User: The target is a family IA HAD hydrolase from Enterococcaceae.

Target sequence: MKAVIFDMDGVIVDSEPIWIASKQQMLREQGIEVPDAYHHQLFGMTLRTMWTKIQADFNLPLSVDACITRGEAIRQAMRKDLPVKSIPGSITLIQRLFEAGIPLAIASSSSNKDIALAVDALGIRPYFQVLVSGEDCARSKPFPDVFLKAADALGVKPETALVIEDAVNGVKAAKAAGMVCLGFENPAFTKQDLREADGIIRDLSLLTIEQCQQYFGEEQE

Starting minibinder: MVSEEELLDLLAFLNDRFQELVRRSGASEEEKSRARRRYVEIWLRFQKAKDRLTPEILDRLYRAIRAARTPEEHLAAFARAVEELER

Model: Every structure and change in binding described here is predicted, not measured.

User: The first mutant carries Q19->T and R36->L. Binder Q19 rests against target Q129, while binder R36 touches target F98 and Q129 and hydrogen-bonds to the latter. If built, would it beat the starting design?

Model: Probably not; it is predicted to fall far short. No reliable bound arrangement emerges, so there are no new contacts to read. Losing the reach toward target Q129 may matter, but neither substitution can be blamed separately.

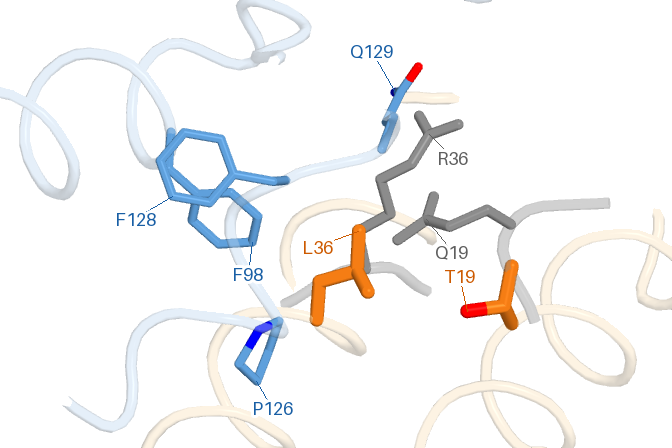
Binder R36->L and Q19->T near target F98, P126, F128 and Q129, with old side chains gray, new ones orange and target residues blue. Dashes in these pictures mark polar contacts in a single prediction; the discussion ignores those that don't recur across predictions.

User: Would R36->Y alone, replacing that arginine against target F98 and Q129, disrupt binding?

Model: Yes, predicted binding is severely disrupted. The binder has no convincing placement on the target. A bulky, rigid tyrosine may fit poorly where a flexible arginine can lie.

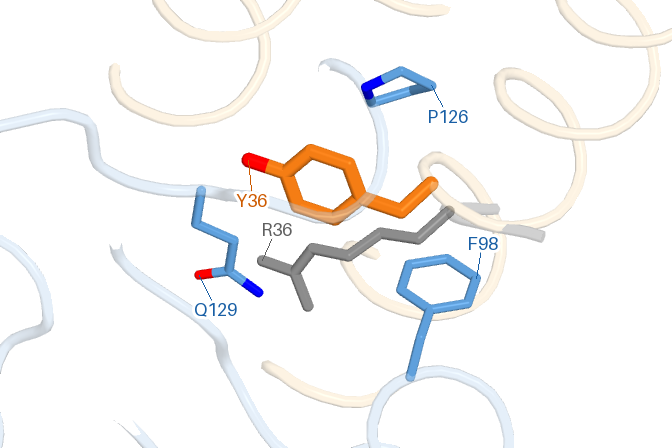
Binder R36->Y near target F98, P126 and Q129.

User: How does predicted affinity change with R36->V and L44->S? Both sit in the binder's second helix, where L44 only grazes target G123.

Model: Predicted affinity falls steeply, again without a dependable complex. Valine is short and a poor helix former, so it may fail to replace the arginine's contacts, though the serine could contribute too.

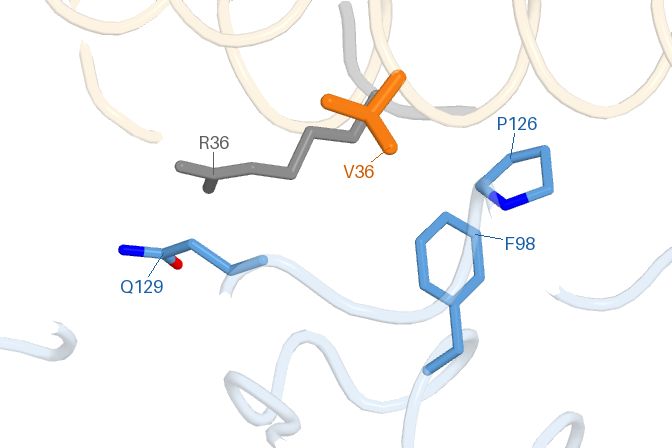
Binder R36->V near target F98, P126 and Q129.

User: In the binder's first helix, A12 just brushes target R125. What does A12->Y do to binding?

Model: It weakens predicted binding. The tyrosine settles against target R125, but binder R36 loses its hydrogen bond to target Q129. The added bulk may nudge the binder out of position.

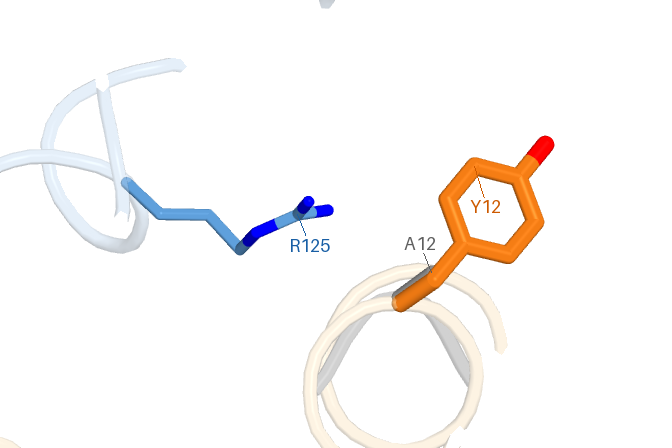
Binder A12->Y beside target R125.

User: Binder S33, in the second helix, makes glancing contact with target G101. Would the S33->T mutant be preferred over the starting design?

Model: No; neither is predicted to bind better. Threonine also only skims target G101, and a new salt bridge between binder R37 and target E99 brings no evident benefit. The starting sequence remains the working design.

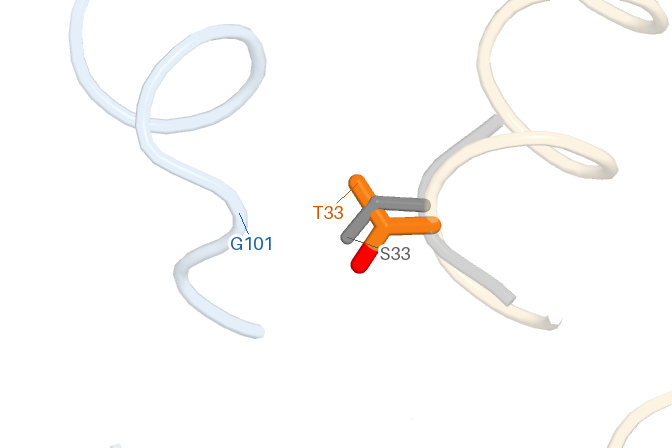
Binder S33->T beside target G101.

User: Binder N15, in the first helix, lies against target R125. Is N15->Y a gain-of-affinity substitution?

Model: No, it reduces predicted affinity. Tyrosine contacts target R125 and P126 and hydrogen-bonds to the backbone of F128. However, target Q129 loses its packing with binder Q19 and its hydrogen bond with binder R36, suggesting that the large ring fits at its neighbors' expense.

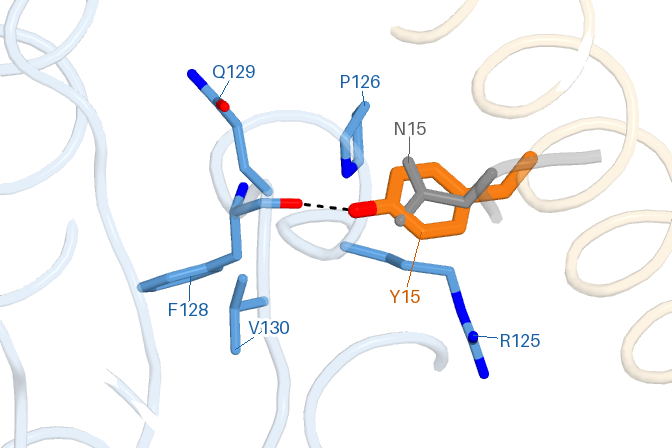
Binder N15->Y among target R125, P126, F128, Q129 and V130.

User: Binder R36 and R37 both lean on target F98, and R36 also engages target Q129. Would a mutant with R36->H and R37->H beat the working design?

Model: Probably not; they are predicted to be even. Both histidines touch target F98. Binder H36 also meets target Y127 and hydrogen-bonds to the P126 backbone, while binder H37 bonds to the target's F98 backbone. Binder D16 gains a salt bridge with target R125, and binder L11 leaves target D120. Gains and losses plausibly cancel.

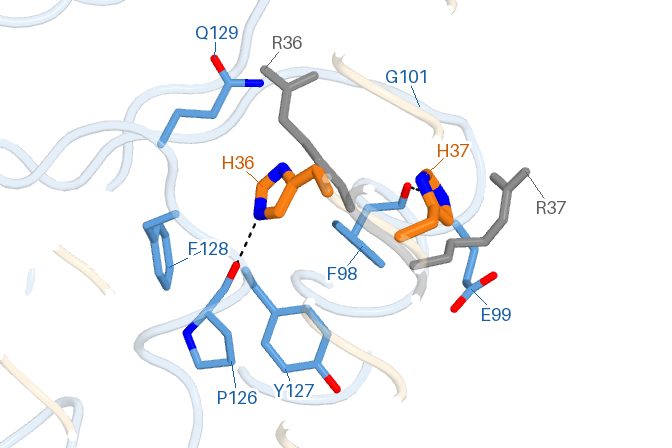
Binder R36->H and R37->H near target F98, P126, Y127 and Q129.

User: Would N15->H, replacing the binder's asparagine against target R125, disrupt binding?

Model: No, it greatly enhances predicted binding, and this becomes the working design. Like tyrosine, histidine contacts target R125 and P126 and hydrogen-bonds to the F128 backbone, but here the contacts with target Q129 survive. The smaller ring probably reaches the same partners without displacing anything.

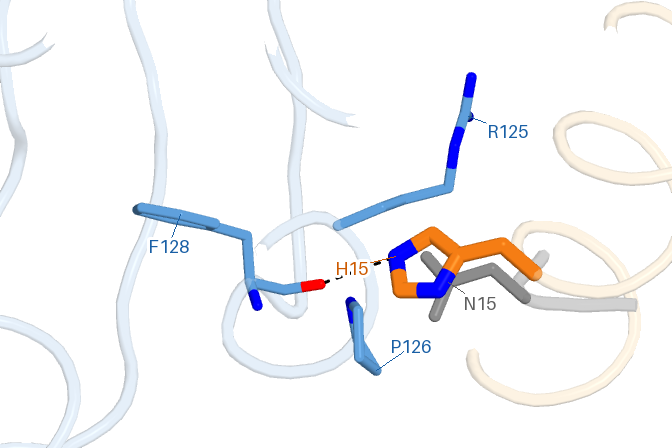
Binder N15->H beside target R125, P126 and F128.

User: Next come H15->Y and R36->Y, replacing that histidine and the arginine against target F98 and Q129. Describe the change in predicted affinity.

Model: Predicted affinity drops sharply, and no trustworthy binding position emerges. Tyrosine is unfavorable at each position separately in the starting design, so crowding at both is a reasonable guess.

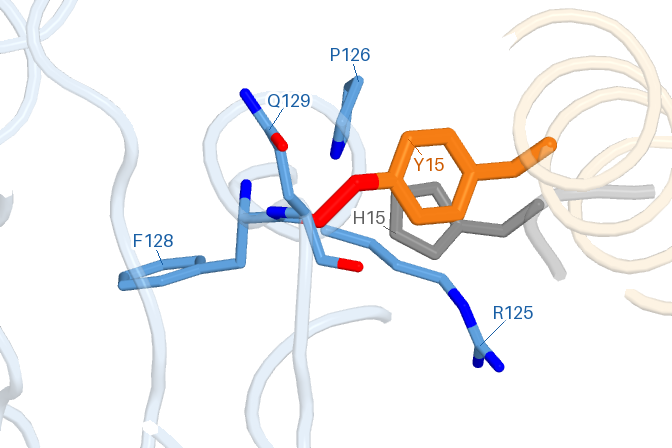
Binder H15->Y near target R125, P126, F128 and Q129.

User: Binder L8, in the first helix, sits against target L117 and D120. What does L8->M do to binding?

Model: Nothing notable; predicted binding holds steady. Methionine keeps target L117 and trades D120 for A116. This patch seems to accept either hydrophobic side chain, and the working design keeps leucine.

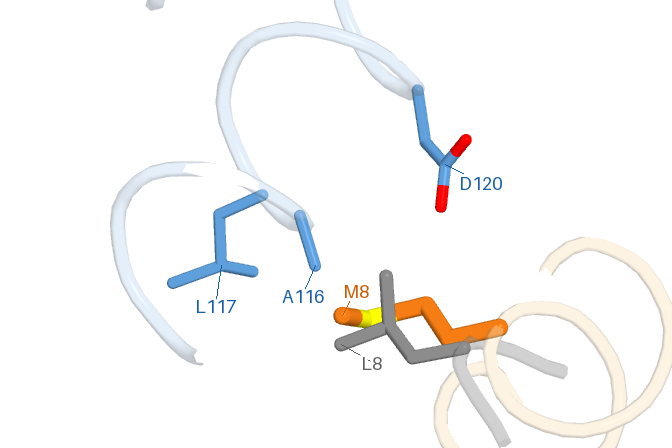
Binder L8->M beside target A116, L117 and D120.

User: Binder H15 and the second helix's W43 both cover target R125 and P126, with H15 also bonding to target F128. Would a mutant with H15->S and W43->H be preferred?

Model: No, the working design is predicted to bind far better. Serine retains only target R125, the new histidine retains only target P126, and the backbone hydrogen bond disappears. Shrinking both side chains probably leaves this patch poorly covered, though their shares of the loss are unknown.

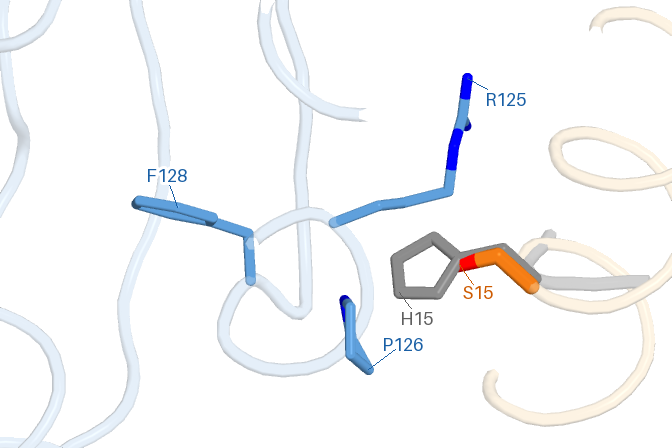
Binder H15->S beside target R125, P126 and F128.

User: Binder V40, in the second helix, nestles among target F98, P126 and Y127. Is V40->Q a gain-of-affinity substitution?

Model: No, it greatly reduces predicted affinity, leaving no credible bound structure. Those target rings form a largely nonpolar seat, which likely suits a compact valine much better than a longer side chain whose amide needs hydrogen-bond partners.

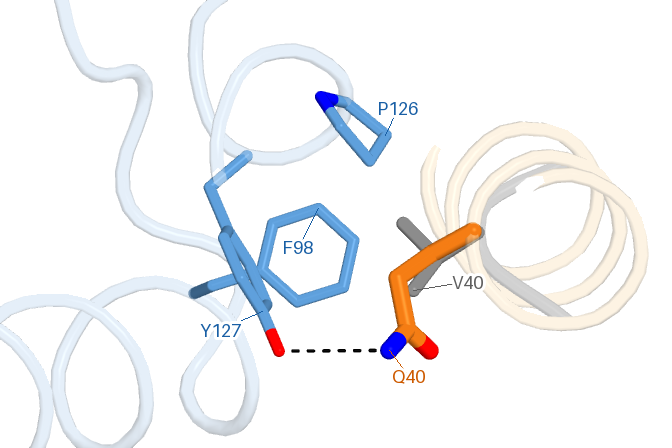
Binder V40->Q among target F98, P126 and Y127.

User: R36->E and R37->M replace both binder arginines on target F98, including the one bonded to target Q129. If built, would this mutant outdo the working design?

Model: Probably not; it is expected to fall well short. Both new side chains still touch target F98, but binder position 36 loses target Q129. That loss or the shift toward negative charge could be responsible, and the pair does not separate them.

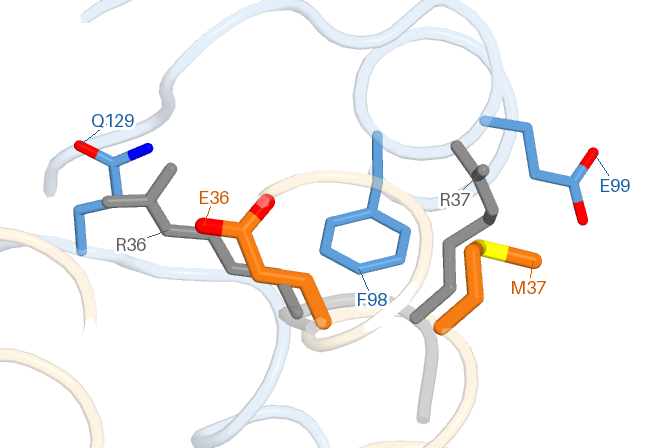
Binder R36->E and R37->M near target F98, E99 and Q129.

User: In the binder's first helix, A12 hardly reaches target R125 and R23 has no consistent partner on the target. Would A12->G with R23->Q disrupt binding?

Model: No, predicted binding looks undisturbed. Glycine grazes target R125, glutamine grazes target A153, and binder L8 picks up target A116. Both substituted positions seem peripheral, and neither change is kept.

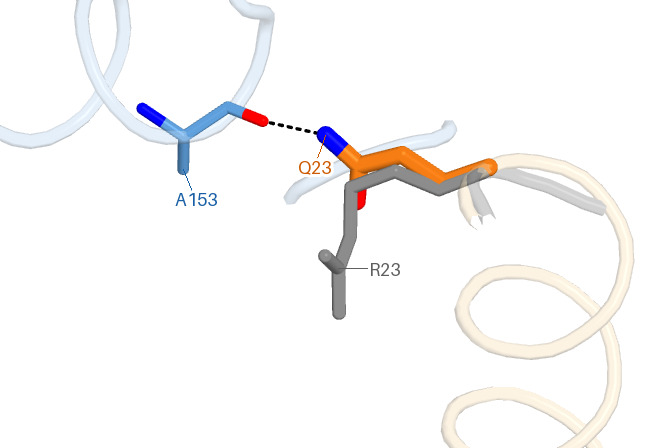
Binder R23->Q near target A153.

User: Binder R36 engages target F98 and Q129, while binder L44 lightly brushes target G123 and Y127. What happens to predicted affinity with R36->S and L44->N?

Model: Predicted affinity falls. Serine keeps target F98 but loses Q129, and asparagine only skims target G123. Binder H15 adds a hydrogen bond to the target's R125 backbone, apparently too little to make up for the reduced contact.

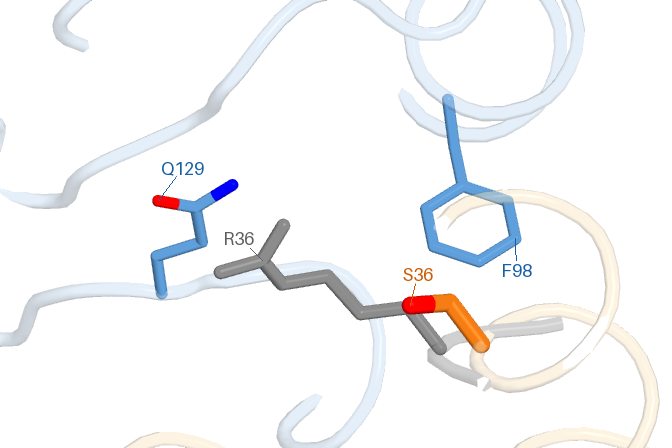
Binder R36->S near target F98 and Q129.

User: Binder S33 now has no lasting target contact, and binder L44 remains at the fringe of target G123 and Y127. What do S33->N and L44->H do to binding?

Model: They strengthen predicted binding, and both join the working design. Histidine hydrogen-bonds to the backbone of target G123 and lies against Y127, while asparagine merely brushes target G101. Binder R36 stops packing against target Q129. The contacts point toward the histidine, but neither substitution is tested alone.

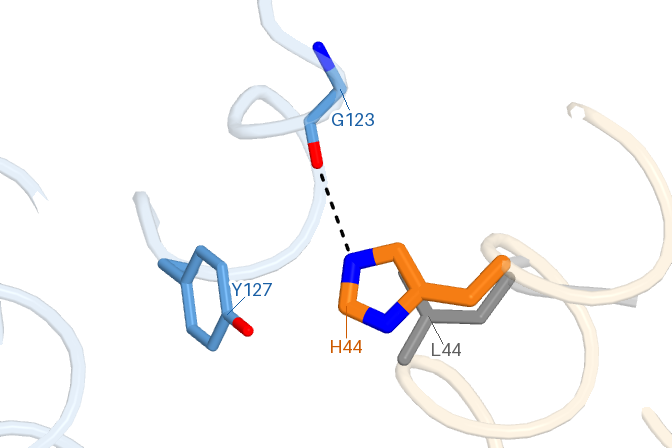
Binder L44->H beside target G123 and Y127.

User: Would H44->R, replacing that histidine against target G123 and Y127, be preferred over the working design?

Model: No; neither is expected to bind better. Arginine hydrogen-bonds to target Y127 instead of G123, and binder Q47 comes to rest against target G123. One set of contacts seems to stand in for another, and histidine stays.

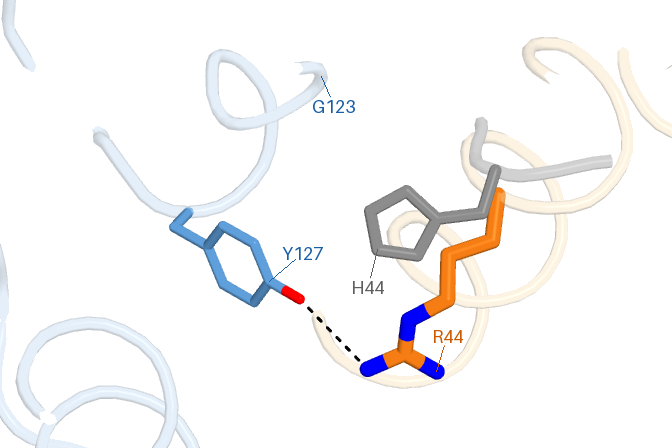
Binder H44->R beside target G123 and Y127.

User: Binder L8 touches target A116, L117 and D120, while binder H15 holds target R125, P126 and the F128 backbone. Does L8->F with H15->A give a gain in affinity?

Model: No, predicted affinity is essentially unchanged. Phenylalanine lies across target K113, A116 and L117, while alanine scarcely reaches target R125. The contacts do not fully explain why losing the histidine is tolerated; the phenylalanine may compensate, or binder H44 may lessen the need for it.

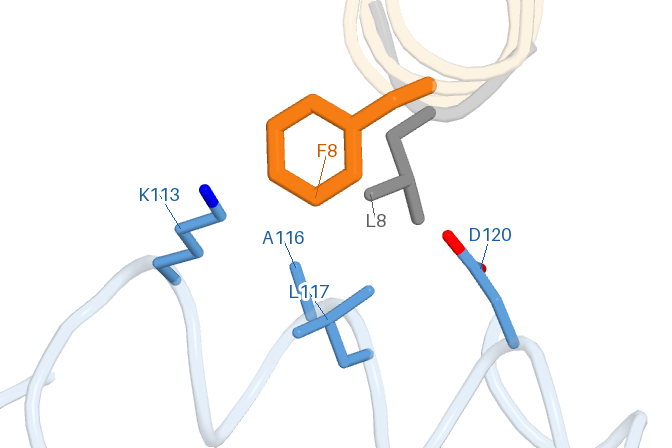
Binder L8->F near target K113, A116, L117 and D120.

User: Which design comes out best overall?

Model: The working design carrying N15->H, S33->N and L44->H. It is predicted to bind far better than the start, with a confidently modelled interface.

Final sequence: MVSEEELLDLLAFLHDRFQELVRRSGASEEEKNRARRRYVEIWHRFQKAKDRLTPEILDRLYRAIRAARTPEEHLAAFARAVEELER

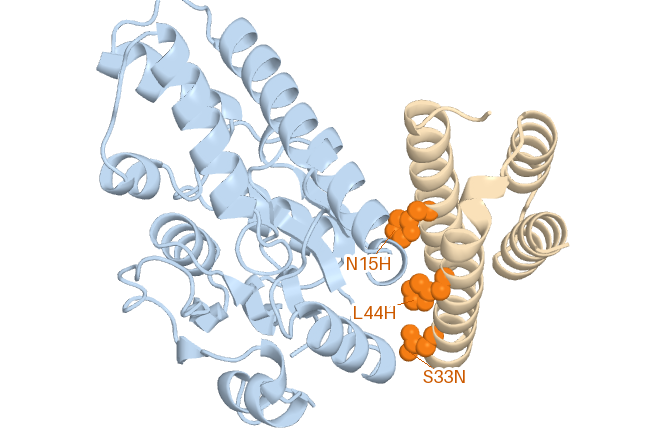
The final complex, with the target pale blue, the binder pale orange and side chains that differ from the start as orange spheres.

User: What does this target want from a binder?

Model: The predictions favor close packing over target F98, R125, P126 and Y127. Binder V40 supplies a compact nonpolar center, with aromatic Y39 and W43 alongside and R36 and R37 covering target F98. Toward target L117, binder position 8 accepts leucine or methionine, and phenylalanine in the pairing tried.

They also favor medium-sized polar rings that pack while hydrogen-bonding to the target's backbone. Binder H15, reaching target F128, is the clearest case, although alanine there is tolerated alongside L8->F. Binder H44, reaching target G123, is favored together with N33, and arginine at 44 does about as well.

The predictions argue against tyrosine at binder positions 12, 15 and 36, glutamine at 40, and shrinking H15 and W43 together. Binder position 36 is safest as arginine: every mutant replacing it fares worse, except the one with histidines at both 36 and 37.